# Side-chain replacements in a nanobody designed against an endonuclease

Target, an endonuclease or one domain of it: MGAVSTSLIEEARTIFSNLGYEVTDDGEELRAERKWRTVHVTTADPEQAATHGQLRCFVARAERAAEVRQRLLAAEPEYDWAVVSVDDDDYRVLHPDADVLPAP

Starting nanobody (VHH), numbered sequentially along the chain: EVQLVESGGGLVQAGGSLRLFCAASGFTSSNYASAWLRQAPGKRREWVADIFAGGETNYADSVKDRFTISRDNAKNTVSLQMNSLKPEDTAIYFCARFFFSVVILGREDDEDLMYWGQGTQVTVSS

Predicted structure:
């Protein structure tokens, strides 16, 4: 049972559930809650995604994740965002500044 | 180059108020989230409040309805208004700045992925 968009969204559900979020559906997006934070999770492109919610995570296949990050940097949306890059059996988080890993 | 400097701490009687400030310099982007954390003697550092670039705020249960975090983008500062202070609020208060992507993995206390100030002491006497 393979659906292009649905398959990636289900991988996102698994990722956030494994990180300890309580995940529920929110239309075509997911709502991931942990402690007092609510993250809106989408597999849509930035220009087509909903803009509600202040914390938005874009999940993309590894081949496209850097492009999604660049489109978000260029768009300068008013919400906070993160990009999760999904590769077969792995994922990683892309930061707005890929050259910076903050240290104390 | 990048720097966070806290101010506004001091000694205050229980029931009183204080306002802490965190001044940021050297940052090239405005899309950072900011947080206040605190550490009482002999205890772990705990998350107090945060404000994200888009304006969403969150508070620990122990300070909810008493503390208010706010941002002044023109002055590049974040502040924490602390009302109805209690002796158990006594701690060193730290300002931190981080991308939302850092905390999405649930590692809010990962100090290597955040920028930190030096802290400001708040002492609440009974």
């Amino acid at each position: 049972m393979g659906a292009v968009s649905t398959s990636l969204i289900e991988e996102a559900r698994t990722i956030f559930s494994n990180l300890g979020y309580e995940v529920t559906d929110d239309g075509e997006e997911l709502r991931a809650e942990r402690k007092w934070r609510t993250v809106h999770v989408t597999t849509a492109d930035p220009e087509q995604a909903a803009t509600h919610g202040q914390l938005r995570c874009f999940v993309a296949r590894a081949e496209r994740a850097a492009e999604v990050r660049q489109r978000l940097l260029a768009a300068e949306p008013e919400y906070d965002w993160a990009v999760v890059s999904v590769d077969d059996d792995d994922y990683r988080v892309l930061h707005p500044d890929a050259d910076v890993l903050p240290a104390p | 180059e990048v720097q966070l400097v806290e101010s506004g701490g001091g000694l205050v009687q229980a029931g009183g108020s204080l306002r802490l400030f965190c001044a940021a310099s050297g940052f090239t982007s405005s899309n950072y989230a900011s947080a206040w954390l605190r550490q009482a003697p002999g205890k772990r550092r705990e998350w107090v409040a945060d404000i994200f670039a888009g304006g969403e705020t969150n508070y620990a249960d122990s300070v909810k309805d008493r503390f208010t975090i706010s941002r002044d983008n023109a002055k590049n500062t974040v502040s924490l208004q602390m009302n109805s202070l209690k002796p158990e609020d006594t701690a060193i208060y730290f300002c931190a700045r981080f991308f939302f992507s850092v905390v999405i993995l649930g590692r809010e206390d990962d100090e290597d992925l955040m920028y930190w100030g030096q802290g400001t002491q708040v002492t609440v006497s009974s």

All structures and outcomes reported here were computed, and none was measured.

## Trial 1: F100L

The F100L variant, altered in the binder's CDR3, was predicted to be a greatly impaired binder relative to the starting design. F100 had rested against target residues V39, L55, D80, W81 and A82, a largely hydrophobic patch on the strands. With leucine, the binder could not be placed reliably on the target. Leucine is also hydrophobic, so the size and flat face of the ring probably mattered. F100 was retained.

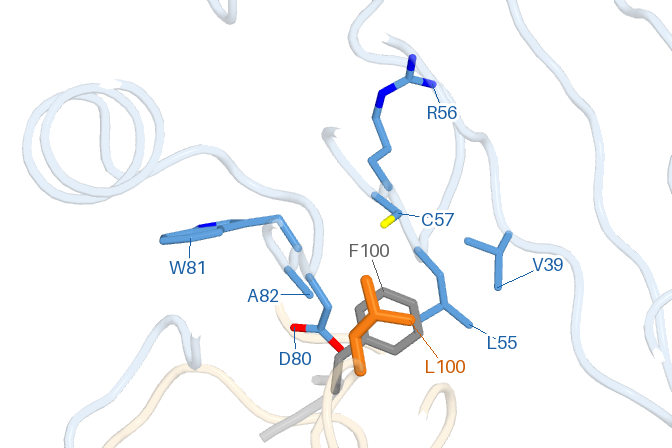
F100L among target V39, L55, D80, W81 and A82, with the old side chain in gray, the new one in orange and target residues in blue. Throughout, dashed lines are the polar contacts of just the one model drawn; the text counts only contacts that most of the models share.

## Trial 2: G54N

Once G54N was introduced into CDR2, the nanobody was predicted to become a weaker binder. G54 had formed backbone hydrogen bonds with target Q54 and D80, whereas the variant gave no dependable model of the complex. A short polar side chain may have suited this site poorly, although the contacts did not establish why. The replacement was dropped.

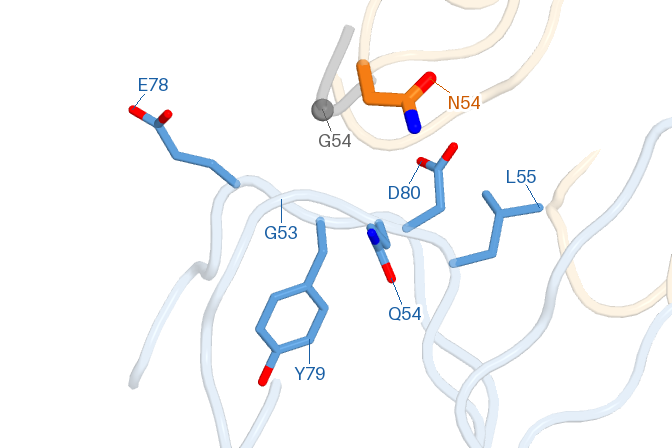
G54N beside target Q54, E78, Y79 and D80.

## Trial 3: I104K

The sequence containing I104K in CDR3 was predicted to bind the target much more loosely. I104 had fitted against target F16, C57 and V93 and made a backbone hydrogen bond to Y21. No reliable binding position emerged for the variant, plausibly because burying a charged amine among nonpolar side chains is costly. The starting sequence remained the best design so far.

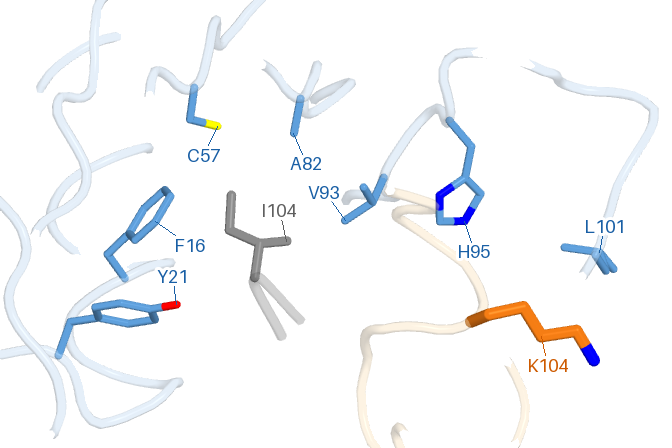
I104K near target F16, Y21, C57 and V93, with the variant laid onto the earlier design's pose.

## Trial 4: S101L and Y115F

For the CDR3 pair S101L and Y115F, the computed verdict was a roughly equivalent binder. S101 had touched target A82 and H95 and hydrogen-bonded to the latter. Leucine gave up that bond and lay against target V93, H95 and L101, while neither aromatic residue at binder position 115 made a lasting contact.

Elsewhere, binder S29 and V103 gained hydrogen bonds to target D97 and Y21, respectively, and packing against target P96 and L19 was reduced. Gains and losses may have balanced. Neither replacement was carried forward.

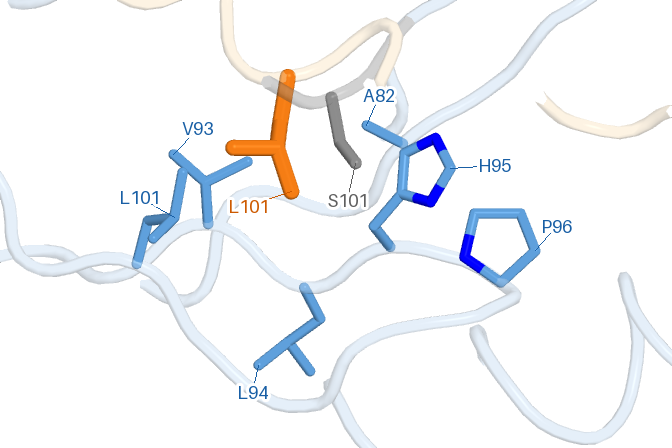
S101L beside target A82, V93, H95 and L101.

## Trial 5: Y115T

With Y115T introduced at the end of CDR3, the design became a weaker binder in the prediction. Y115 had no stable contact with the target, yet the threonine variant could not be positioned with confidence, so direct contacts did not explain the result. An aromatic ring here may have supported the CDR3 loop, which would also fit the tolerance of phenylalanine in trial 4. Tyrosine was kept.

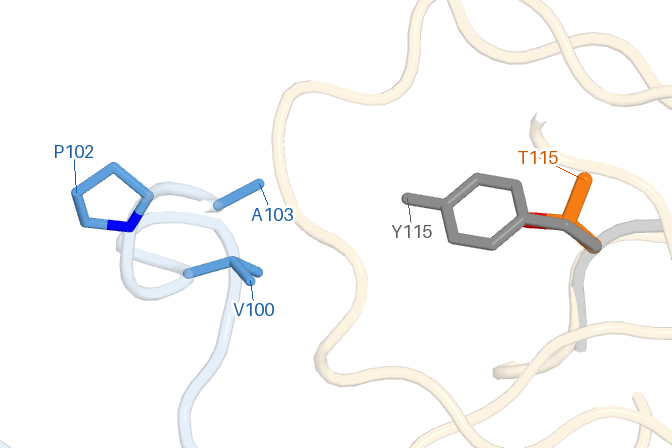
Y115T with target V100, P102 and A103.

## Trial 6: S101D and G106V

The sequence containing S101D and G106V, both in CDR3, was expected to bind far more loosely. S101 had contacted target A82 and H95, and G106 had made a backbone hydrogen bond to target R34. The variant had no well-defined bound arrangement. Aspartate may have brought charge too close to a nonpolar surface, or valine may have restricted the loop, but the effects were not separated. Both were discarded.

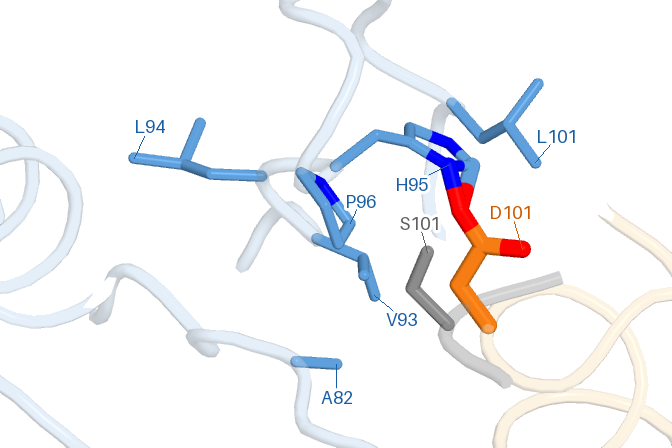
S101D near target A82, V93 and H95.

## Trial 7: N31Y

The N31Y variant, altered in CDR1, was predicted to be an improved binder. N31 had only grazed target D80 and P96, whereas tyrosine packed against L73 and P96. The larger ring probably covered nonpolar surface that asparagine could scarcely reach.

Binder F52 and S101 also gained contacts with target R37 and V93, respectively, and binder V103 formed a backbone hydrogen bond to target Y21, although binder F99 left target P96. The variant became the best design so far.

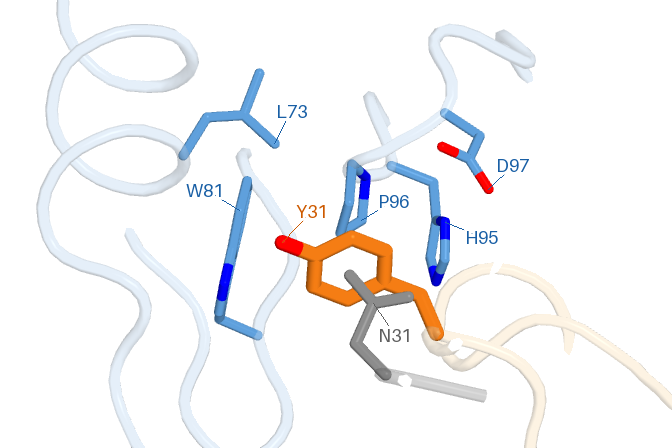
N31Y beside target L73, W81, H95 and P96.

## Trial 8: G54F and N58M

Once G54F and N58M were added to CDR2 of the N31Y design, it was modelled as a tighter binder. F54 preserved the backbone hydrogen bond to target D80 and laid its ring against E78, Y79 and D80, where glycine had offered no side chain. M58 rested on target W36, as asparagine had. Binder F99 moved from target D97 to A98.

The added packing at position 54 was a plausible contributor, but this trial could not divide the credit. Both replacements joined N31Y in the best design so far.

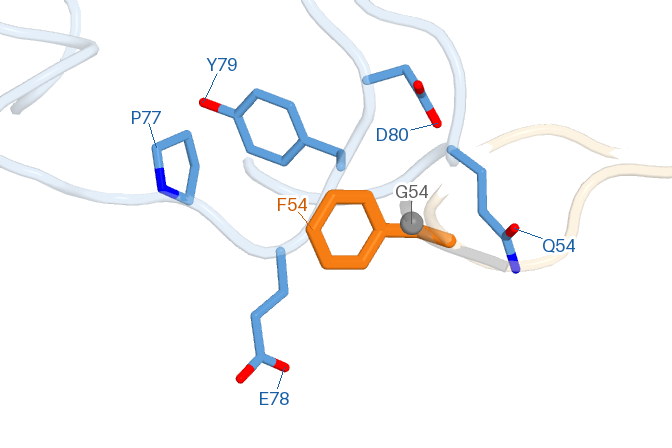
G54F alongside target E78, Y79 and D80.

## Trial 9: S29N

The sequence containing S29N in CDR1 was predicted to bind more loosely than the best design so far. S29 had both hydrogen-bonded to target D97 and packed against it, and asparagine kept only the hydrogen bond. The compact hydroxyl group may have allowed a closer fit to this target loop than the longer amide. Serine was retained.

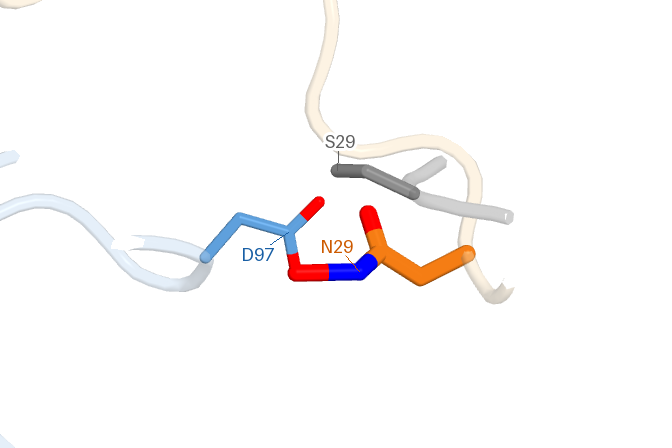
S29N next to target D97.

## Trial 10: Y31H

For Y31H in CDR1, the computed verdict was an impaired binder. In the best design so far, Y31 lay on target P96 and made a backbone hydrogen bond to H95. Histidine maintained the packing but not the bond, and binder F99 lost its contact with target A98. Like the original asparagine, the smaller, more polar ring seemed to fill this site less well than tyrosine, which was kept.

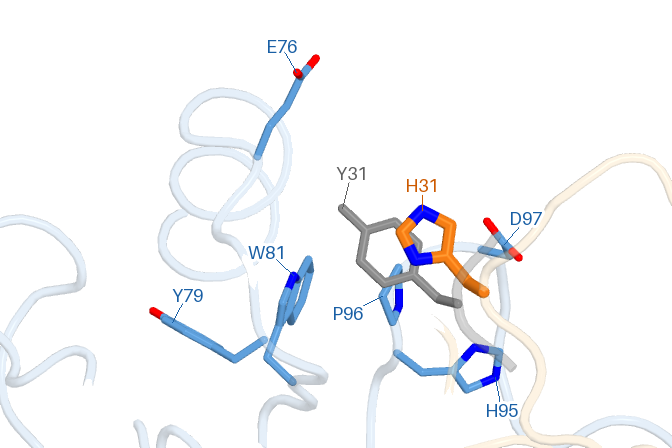
Y31H near target W81, H95, P96 and D97.

## Trial 11: L105Q and G106D

After L105Q and G106D were introduced into CDR3, the nanobody was predicted to be a much weaker binder. L105 had covered the hydrophobic target residues L19, V93 and L101, of which glutamine reached only V93. D106 made a backbone hydrogen bond to target R34, which glycine had merely brushed in the best design so far.

The binder shifted, and its D110 took the place of its D50 in a salt bridge with target R37. Lost hydrophobic packing probably contributed, although neither replacement was tested alone. Both were dropped.

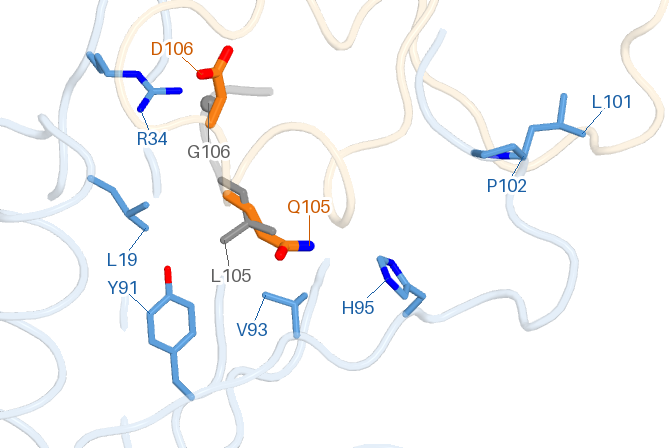
L105Q and G106D with target L19, R34, V93 and L101.

## Trial 12: Y31S and G106Q

The sequence containing Y31S in CDR1 and G106Q in CDR3 bound more loosely in the prediction. Serine held no consistent contact where tyrosine had engaged target H95 and P96. Q106 gained a backbone hydrogen bond to target R34, but the binder moved, its D50 lost the salt bridge to target R37, and its F52 and F54 no longer packed against target D80. Removing the ring and restricting the loop could each have played a part. Neither replacement was kept.

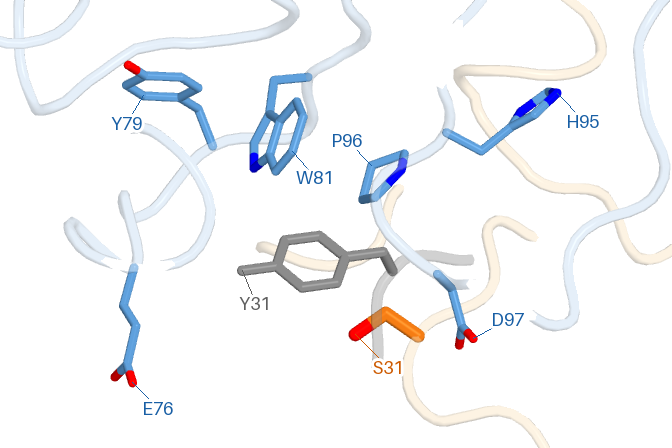
Y31S near target W81, H95 and P96.

## Trial 13: D50E and I104D

The variant combining D50E in CDR2 with I104D in CDR3 was predicted to be a severely impaired binder. E50 preserved the salt bridge to target R37. D104 kept the backbone hydrogen bond to target Y21 and also paired with R37, but it abandoned target F16, C57 and V93, and the binder changed position.

Together with I104K, this suggested that position 104 needed a hydrophobic side chain, for which an extra salt bridge was no substitute. A cost from D50E could not be excluded. Both were discarded.

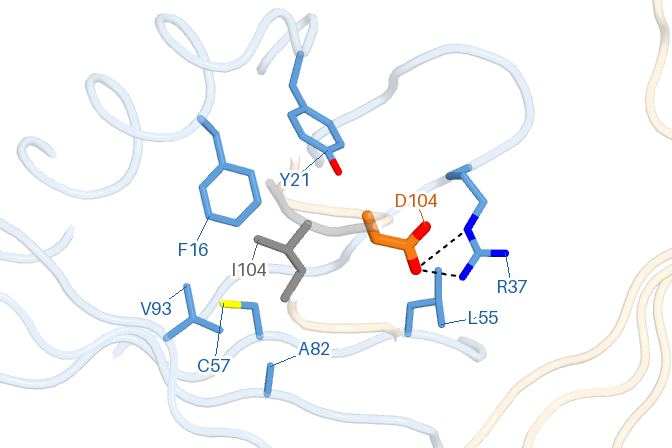
I104D among target F16, Y21, R37, C57 and V93.

## Trial 14: G106I

Once G106I alone was introduced into CDR3, the design was computed to be a weaker binder. I106 formed a backbone hydrogen bond to target R34, where glycine had made only marginal contact. However, the binder settled differently: its Y31 and F99 lost interactions with target H95, and its M58 left target W36.

Every variant lacking G106 had fared worse, and this one isolated the position. Glycine may have permitted a loop shape that larger residues disfavor, and it was retained.

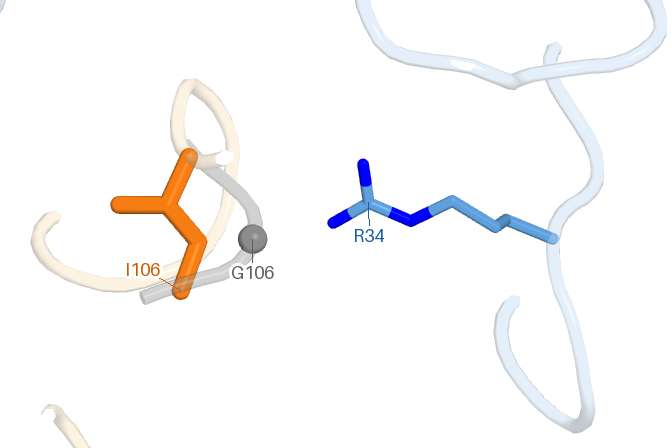
G106I beside target R34.

## Trial 15: F54I

The sequence containing F54I in CDR2 was predicted to bind much more loosely. Isoleucine still touched target E78 and Y79 and kept the backbone hydrogen bond to D80, but no longer packed against that residue. More distant interactions with target H95, A98 and V93 were also lost. Since asparagine had done poorly here too, the site appeared to favor a broad, flat ring over a branched or short polar side chain. F54 stayed.

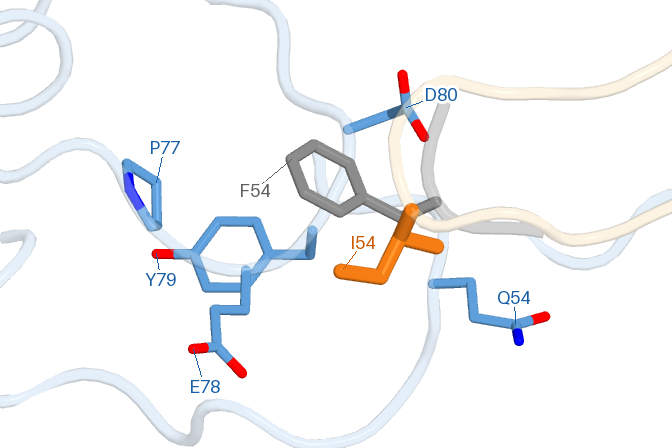
F54I alongside target E78, Y79 and D80.

## Trial 16: F99P and F100L

For the adjacent CDR3 replacements F99P and F100L, the modelled verdict was a greatly impaired binder. P99 touched target H95 but lost A98. L100 kept target D80 and gained a backbone hydrogen bond to H95, while giving up V39, L55, W81 and A82. Binder S101, I104 and L105 also lost packing.

The result agreed with trial 1, in which F100L alone was damaging, and proline may have added backbone strain. Both phenylalanines were retained.

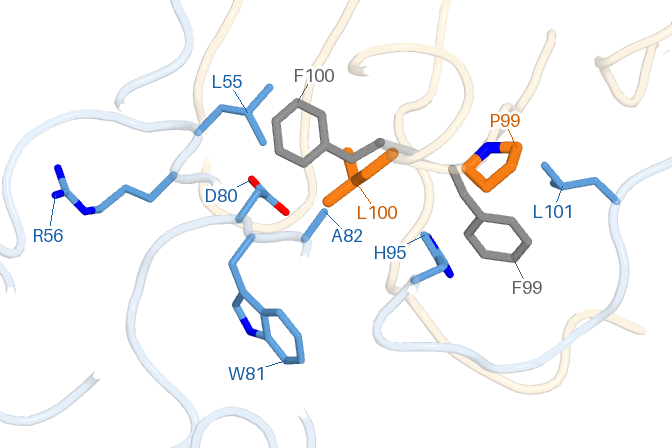
F99P and F100L with target L55, D80, W81, A82 and H95.

## Trial 17: D50N and E56R

With D50N and E56R introduced into CDR2, the nanobody was expected to become a far weaker binder. Neutral N50 lost the salt bridge to target R37 and only skimmed W36. Binder R56 kept the contact with target Q54, added E78 and hydrogen-bonded to the backbone of target T51 and G53.

The binder was displaced, with its M58 moving from target W36 to Q54. The new contacts apparently did not make up for the lost charge pair and the displacement, although the two replacements were not separated. Neither was carried forward.

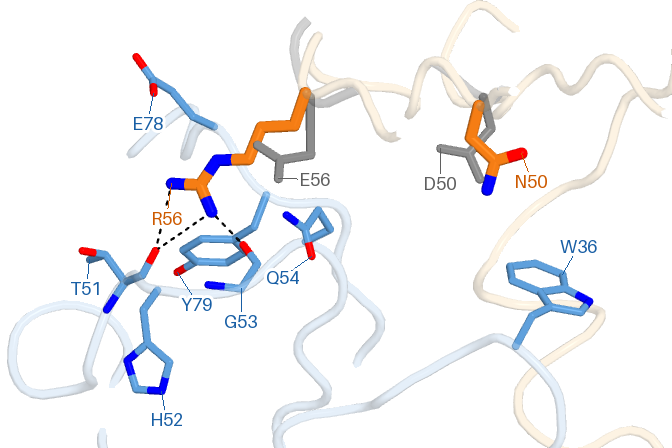
D50N and E56R near target W36, T51, G53, Q54 and E78, with the old binder laid onto the new pose.

## Trial 18: M58W

The sequence containing M58W in CDR2 was predicted to bind the target much more tightly. Both methionine and tryptophan rested on target W36, but the broad, rigid indole probably offered that aromatic side chain a better matching surface. Binder D50 also gained a hydrogen bond to target W36, binder D109 formed a salt bridge with target K35, and binder F100 reached target R56. The replacement was kept.

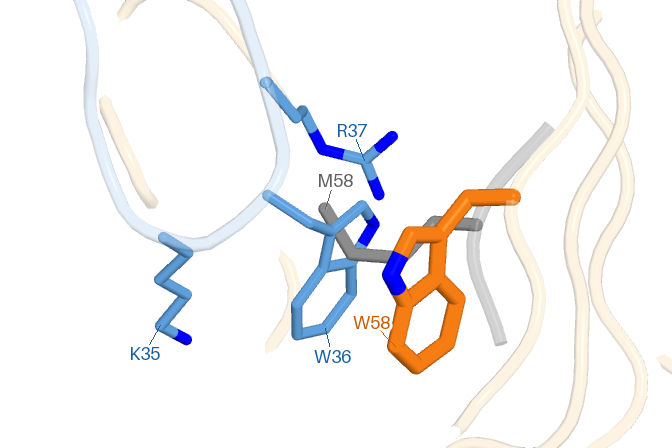
M58W beside target K35, W36 and R37.

## The design carrying N31Y, G54F and N58W

The best design overall differed from the start by N31Y, G54F and N58W, the last reached by way of methionine. Its interface was modelled with confidence, and it was predicted to bind far more tightly than the starting nanobody.

Final sequence: EVQLVESGGGLVQAGGSLRLFCAASGFTSSYYASAWLRQAPGKRREWVADIFAFGETWYADSVKDRFTISRDNAKNTVSLQMNSLKPEDTAIYFCARFFFSVVILGREDDEDLMYWGQGTQVTVSS

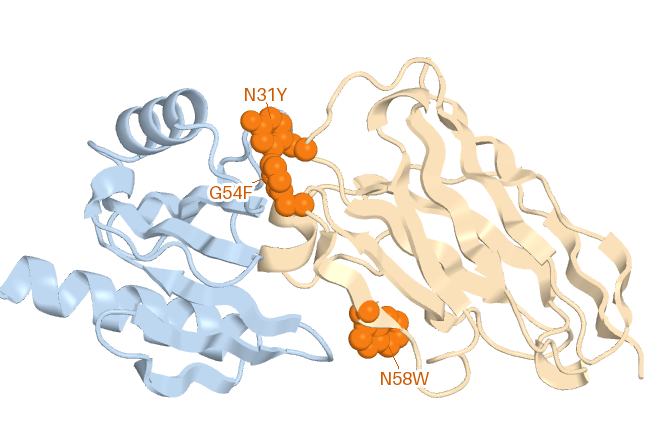
The whole final complex, with the target in pale blue, the binder in pale orange and the changed side chains Y31, F54 and W58 as orange spheres.

## What the predictions favored

The predictions favored a hydrophobic CDR3 core. It comprised an aromatic F100 against target V39, L55, W81 and A82, an aliphatic I104 against target F16, C57 and V93, and, on less direct evidence, L105 against target L19, V93 and L101. Around it, large aromatic side chains were preferred: tyrosine at binder position 31 on target P96, phenylalanine at 54 along target E78 to D80, and tryptophan at 58 on target W36, which binder framework residue W47 also contacted.

Acidic binder residues complemented the target's basic stretch, with D50 paired to target R37, E108 to target R34 and R37, and D109 to target K35, although no trial isolated these bridges. Small residues were favored at two binder positions, serine at 29 beside target D97 and glycine at 106, and an aromatic residue appeared useful at 115 despite having no steady partner.

The predictions disfavored charge at binder position 104, smaller side chains in place of the rings at 31, 54, 58 and 100, and bulk at 106. New hydrogen bonds or salt bridges did not rescue variants that shifted the binder and gave up established packing.